User: The target is Cysteine-rich DPF motif domain-containing protein 1 from Otophysi, possibly a single domain of it: MDLSGGSALGLFTCELCEMSSPYSFYGQKPPNTRAIVLLEECYGMKDPFSPEREKFLVLGSKCCLCSKTVCVGMDCSLFYTKRFCLPCVRAHLHQFPEQVQNEVLRKKSVQKMSSS

The starting binder is a nanobody, numbered sequentially along its chain: EVQLVESGGGLVQPGGSLTLSCAASGFTFSNYIMAWYRQAPGKKRELVAYIFGDGTADYMDSVKGRFTISRDNAKNSVYLQMNSLRAEDTAVYYCAKARFYSTVLGEDDFDYWGQGTLVTVSS

The predicted pose of the binder on its target:
């Protein structure tokens, strides 16, 4: 395996979908960016398509309910004030604000349409 | 259509106070992070404060302890209480709406902006 990213800190692996990616940063203050705010402590990397820009790609973070490390993929987690993996959201759905409930239902509709 | 309309700007003396308001329409207000930005003459627009739908808020260091962001989801409004105002707070203040699912807040992560309200701090 040829790993040519010189500043990678380690490997991020989603505990739900097993997506893996090198990450170059963990925390809420990405290096060399002053114009953005990260809303969670997260794993991230510099956007490879924006070499001059203060762009940062969020890979994932820990679910605030079960502590599993989960990616930002639409089937794995959602962010609303904090990161929630979808299994935890579904298990506690009625305890979430209506706006979270509606978003979970919207994601199911998109999945159902694309699988048919 | 999404509309954000700021009000409450004006001229105040150093040490004074002012409350800005932003009336929002055209979207489910409580679903979105709202923010205040400001732009001083000759400077880039900068984030001042932001607030989640549930009222959780945070501030840039230069305004912590002096400014308070709040929201009233029943009135679709966001507010900025500014106390202990200083000359460097002089700017046009903008209300902004974030995209849903934003975990990063840079200027490009806000998809709608108001026209701004001018705050001048001068003796």

Where do they meet?

Model: Mainly along the target's hydrophobic loop from I36 to L39. In the binder's CDR3, T103 and L105 form backbone hydrogen bonds with target L39 and V37, respectively, while Y50 and F52 of CDR2 cover that loop's side chains. Binder N31, F100 and Y101 meet a target helix carrying Q99 and E103. All structures and binding changes here are computed by a model, not measured.

User: Following Y50->F, how does the binder compare with the starting design?

Model: It is predicted to bind worse. Binder Y50 rests against target V37 and L39. Phenylalanine keeps the ring and drops the hydroxyl, but the mutant cannot be placed reliably, so contacts don't explain the loss.

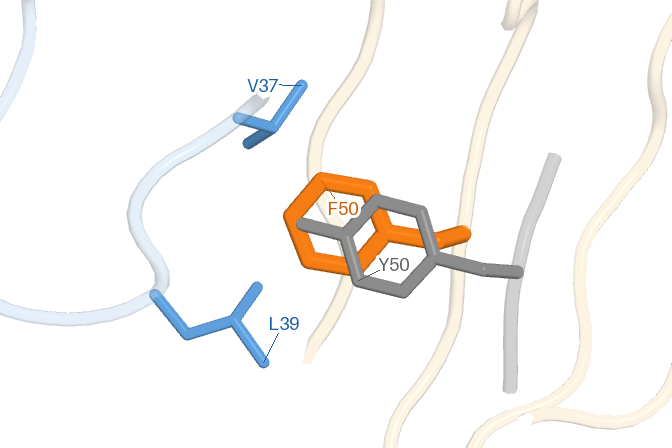
Y50->F beside target V37 and L39, with the old side chain gray, the new one orange and target residues blue. These views use one predicted model apiece and draw its polar contacts as dashes; the text counts only contacts that most of the models share.

User: Could S30->P + L105->I cost the binder some grip?

Model: Yes, the modelled grip loosens. Binder S30 has no steady contact, while L105 bonds to target V37 and touches L39. The mutant's position is uncertain, and neither replacement can be blamed alone.

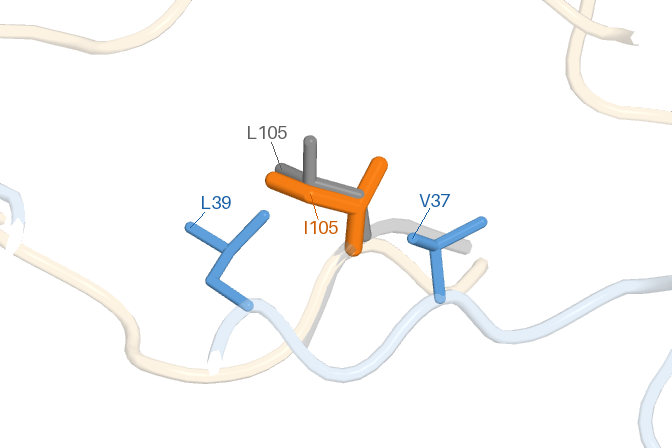
L105->I beside target V37 and L39.

User: What is the expected outcome of D54->Y + G106->W?

Model: Probably diminished binding. Binder D54 has no stable partner, and G106 only grazes target A35 and I36. Tryptophan might crowd that spot, though no dependable structure shows it.

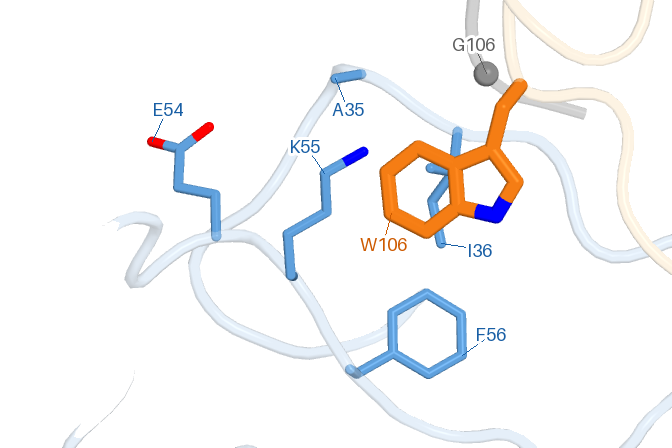
G106->W near target A35, I36 and K55.

User: Does N31->P + G53->I + L105->I weaken or strengthen the association?

Model: It weakens it in the prediction, leaving no clear binding arrangement. Binder N31 touches target Q99, G53 has no steady contact, and L105 pairs with target V37. Adding proline and removing glycine both restrict the backbone, which may distort the binder's loops.

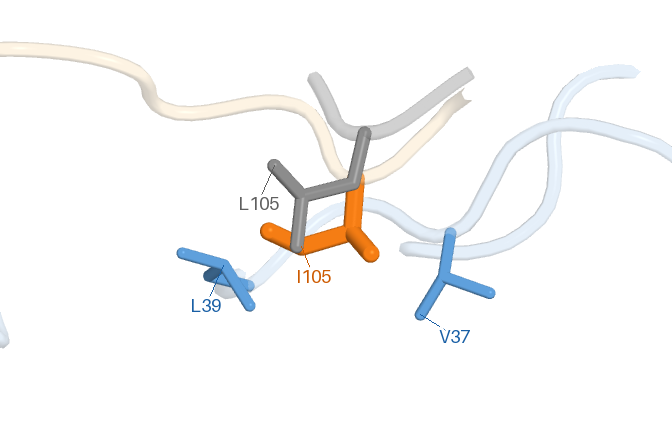
L105->I with target V37 and L39.

User: Does I33->P lose or gain affinity?

Model: It loses predicted affinity and has no trustworthy placement. Binder I33 only brushes target L39, so the cost may lie in the backbone, where proline removes a hydrogen-bond donor.

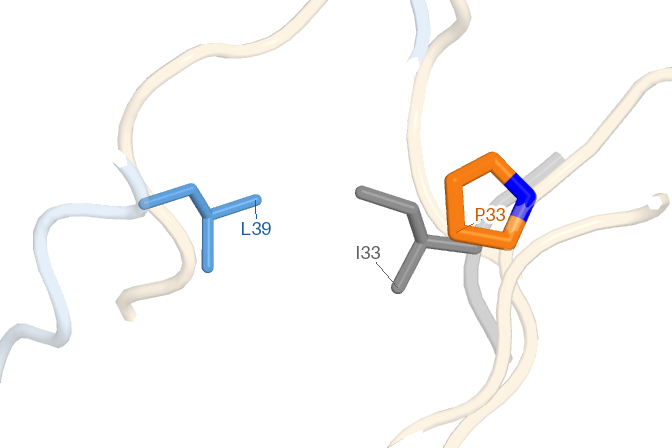
I33->P near target L39.

User: I need at least a match for the best design so far. Does I33->P + L105->I + G106->L clear that bar?

Model: No, it is predicted to fall short. All three original residues lie along the target's A35 to L39 stretch, and the new contacts are unresolved. The proline, already unfavorable alone, could be enough to explain it.

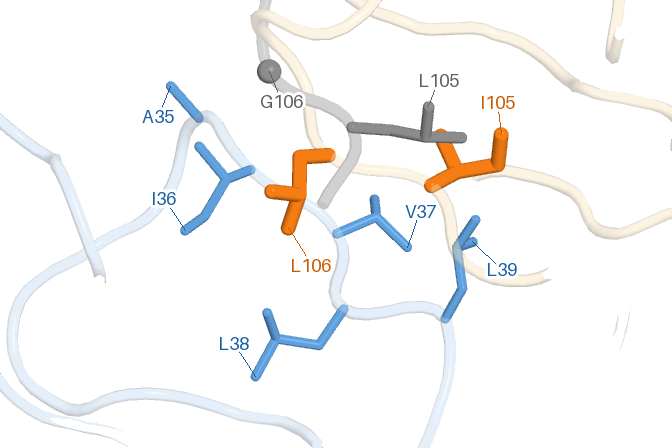
G106->L and L105->I laid onto the earlier design's pose, beside target A35 to L39.

User: How does N31->T compare with the best design so far?

Model: It is predicted to bind better. Binder N31 simply leans on target Q99, whereas T31 hydrogen-bonds to it. Threonine's hydroxyl plausibly sits better against that glutamine's amide. This replacement is carried forward.

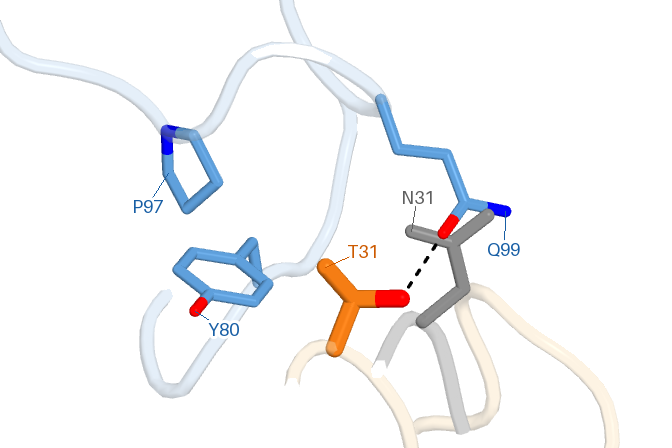
N31->T among target Y80, P97 and Q99.

User: Could F52->V + S102->V + L105->M loosen the grip?

Model: Yes, the computed grip loosens greatly, with no settled pose. Binder F52 covers target L39 and T81, S102 skims L39 and F79, and binder L105 also meets target L39. Together, the replacements may disrupt packing around that leucine.

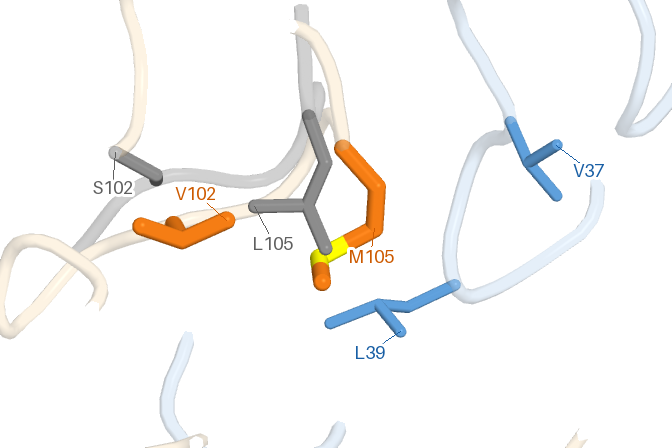
L105->M and S102->V beside target V37 and L39.

User: What should I expect from I33->F + S102->E?

Model: Much weaker binding is predicted. Both original residues lightly touch target L39. A bulky ring and a negative charge may fit poorly by this hydrophobic side chain, but the mutant's geometry is uncertain.

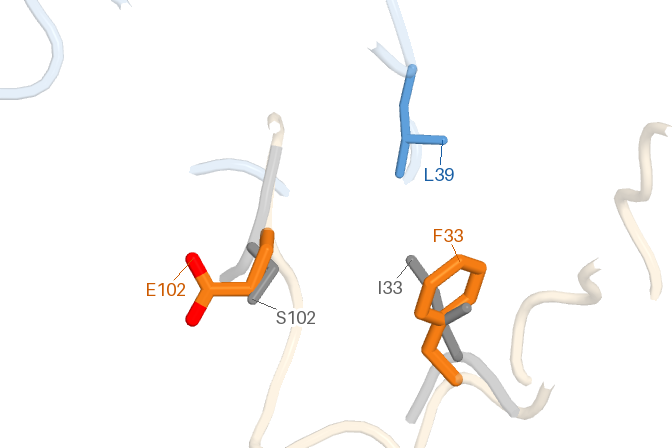
S102->E and I33->F around target L39.

User: Does S102->F + D108->W weaken or strengthen the association?

Model: It weakens the modelled association sharply. Binder D108 forms a salt bridge with target K55, which tryptophan cannot make, and phenylalanine may be too large for the serine's place by target F79. Without a reliable pose, both remain possible causes.

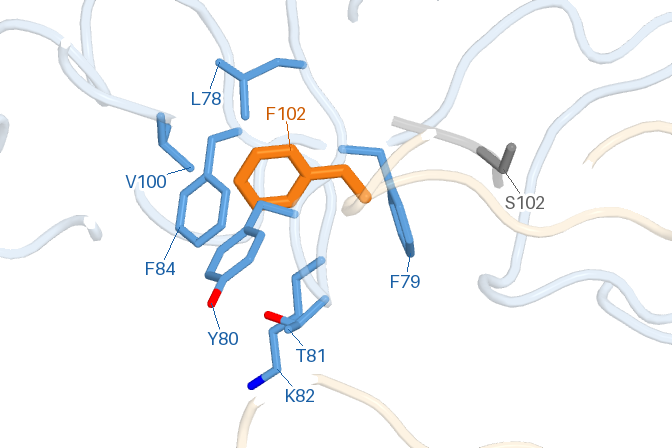
S102->F laid onto the earlier design's pose, near target L78 to K82.

User: Does F52->I + E107->R lose or gain affinity?

Model: It is predicted to lose a great deal. The binder gives up its aromatic ring against target L39 and T81 and reverses a charge that has no steady partner. No convincing complex emerges, and the two effects cannot be separated.

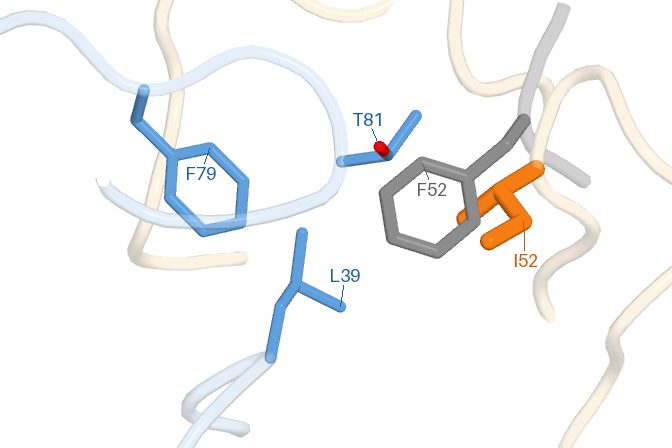
F52->I beside target L39, F79 and T81.

User: Does D54->Q + T103->I at least match the best design so far?

Model: No, its predicted binding falls far short. Binder D54 makes no lasting contact, but T103 here bonds to the target's L39 backbone and E40, and touches V58 and F79. Isoleucine lacks threonine's hydroxyl, though with the new contacts unresolved, the cause stays open.

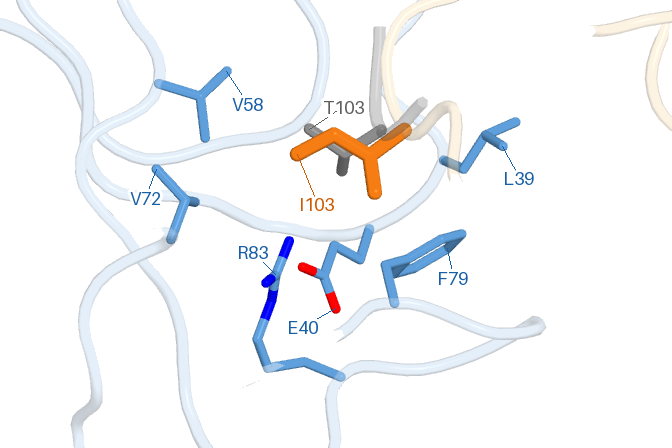
T103->I among target L39, E40, V58 and F79.

User: Following Y50->K + G106->L, how does the binder compare?

Model: It is predicted to bind far worse. Lysine puts a charge where binder Y50 covers hydrophobic target V37 and L39, and leucine adds bulk beside target A35 and I36. Either may fit poorly, but the mutant has no dependable placement.

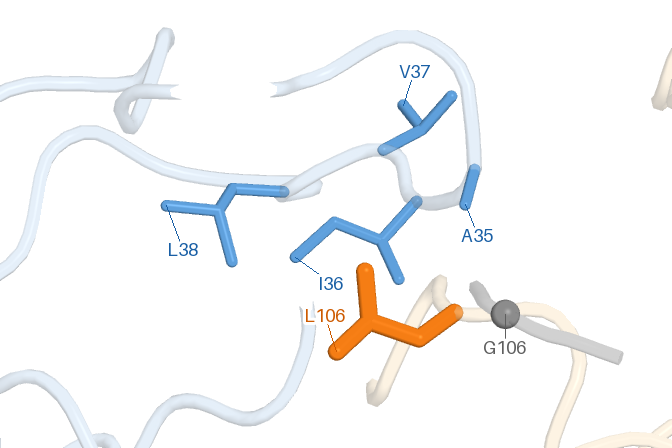
G106->L laid onto the earlier design's pose, beside target A35 to L38.

User: Could A98->L + Y101->G cost some grip?

Model: No, the modelled grip tightens. Binder L98 just reaches target L39, where alanine has no steady contact. G101 gives up tyrosine's packing against target L78 and E103 and only grazes F79.

Elsewhere, binder M60, F100 and T103 gain packing against target V37, E103 and E40, respectively, while binder T103 and V104 lose target V58 and I36. Glycine may let CDR3 settle differently, but neither replacement is isolated. Both are carried forward with T31.

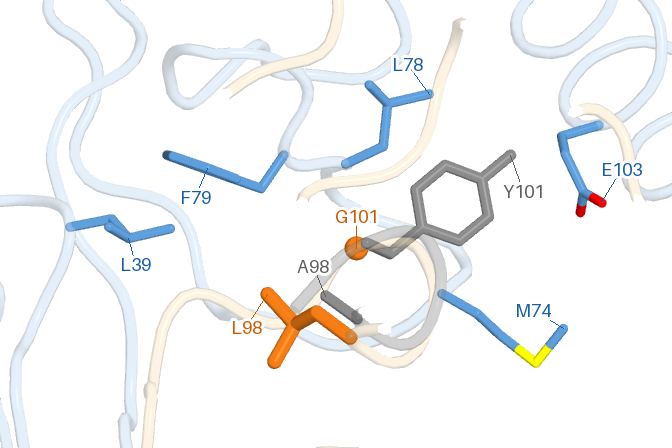
Y101->G and A98->L near target L39, L78, F79 and E103.

User: On this background, what is the expected outcome of Y50->F?

Model: Predicted binding stays about the same. Binder F50 contacts target V37 and L39 just as tyrosine does. The hydroxyl seems dispensable here, although removing it hurts the starting design, so its value apparently depends on the surrounding sequence. Y50 stays.

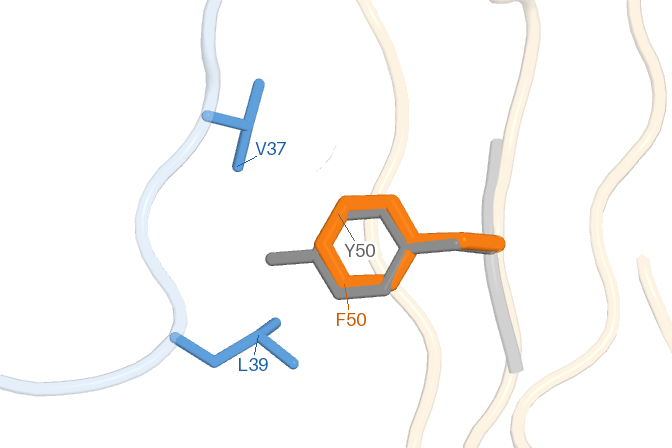
Y50->F against target V37 and L39.

User: Does Y32->L + Y50->T weaken or strengthen the association?

Model: It weakens it in the model. In CDR1, binder Y32 hydrogen-bonds to target Q99, which leucine merely brushes. Binder T50 loses the ring's hold on target V37 and L39, and binder M60 also slips off V37. Losses at either site could account for the result.

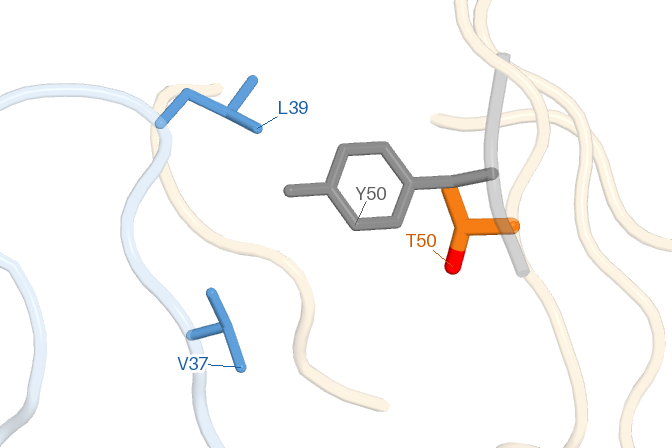
Y50->T near target V37 and L39.

User: Does T103->L lose or gain affinity?

Model: Neither; predicted affinity is about the same. Binder L103 keeps the backbone bond to target L39 and the packing against E40 and F79, and adds packing against L38, L39, C42 and V58. Binder I33 gains target L39, binder F100 trades target E103 for Y80, and binder Y50 loses target V37. These shifts may cancel out, and T103 stays.

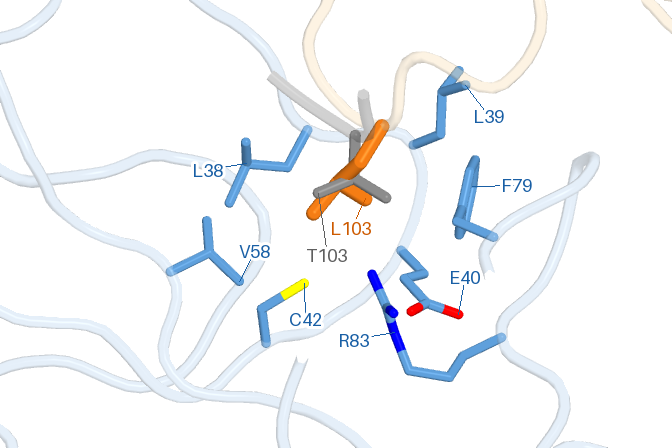
T103->L among target L38, L39, E40, C42, V58 and F79.

User: Does Y32->N + T103->S + L105->I at least match the best design so far?

Model: Yes, it is predicted to surpass it by far. Binder N32 keeps the hydrogen bond to target Q99. Binder S103 retains threonine's contacts and adds hydrogen bonds to target E40 and R83, perhaps because its hydroxyl can turn more freely. Binder I105 preserves the backbone bond to target V37 and the packing against L39, but stops packing against V37.

Binder T31 and F100 gain target Y80, while binder T31 and M60 lose packing against target Q99 and V37, respectively. The serine's bonds are a plausible cause, but no mutant isolates them, and L105->I also appears in three weaker mutants. All three replacements are kept.

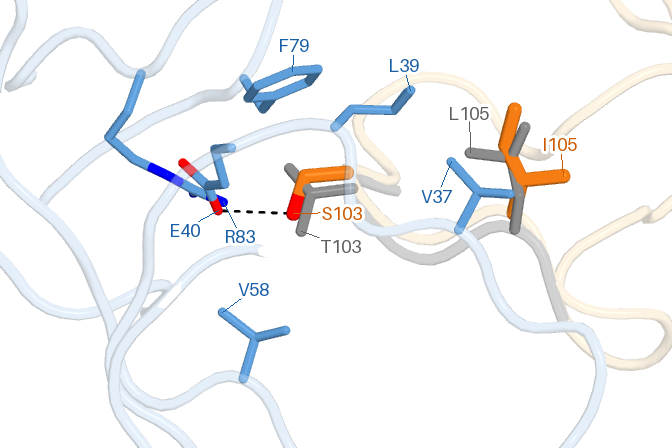
T103->S and L105->I beside target V37, L39, E40, F79 and R83.

User: Which design is best overall?

Model: That last mutant, which carries N31->T + Y32->N + A98->L + Y101->G + T103->S + L105->I. It has a confidently modelled interface and is predicted to bind far better than the start. Its sequence is: EVQLVESGGGLVQPGGSLTLSCAASGFTFSTNIMAWYRQAPGKKRELVAYIFGDGTADYMDSVKGRFTISRDNAKNSVYLQMNSLRAEDTAVYYCAKLRFGSSVIGEDDFDYWGQGTLVTVSS

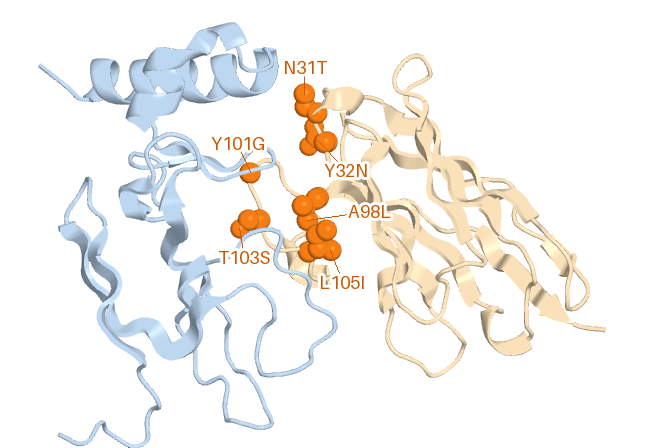
The whole final complex, with the target pale blue, the binder pale orange and side chains that differ from the start as orange spheres.

User: What does this target want from a binder?

Model: The predictions favor backbone pairing of binder positions 103 and 105 with target L39 and V37, surrounded by hydrophobic side chains: aromatic rings at 50 and 52, valine at 104 against target L38, and isoleucine or leucine at 105. In the best design, a small hydroxyl residue at 103 reaches target E40 and R83. At the target helix, they favor hydrogen-bonding side chains at binder 31 and 32 for Q99, with binder F100 packed alongside, and they favor binder L98 and G101 as a pair.

They disfavor proline at binder 33. Mutants that remove the ring at 50 or 52, enlarge S102 or G106, or lose D108's salt bridge also fare worse in the model, though each of those changes comes only in combination with others.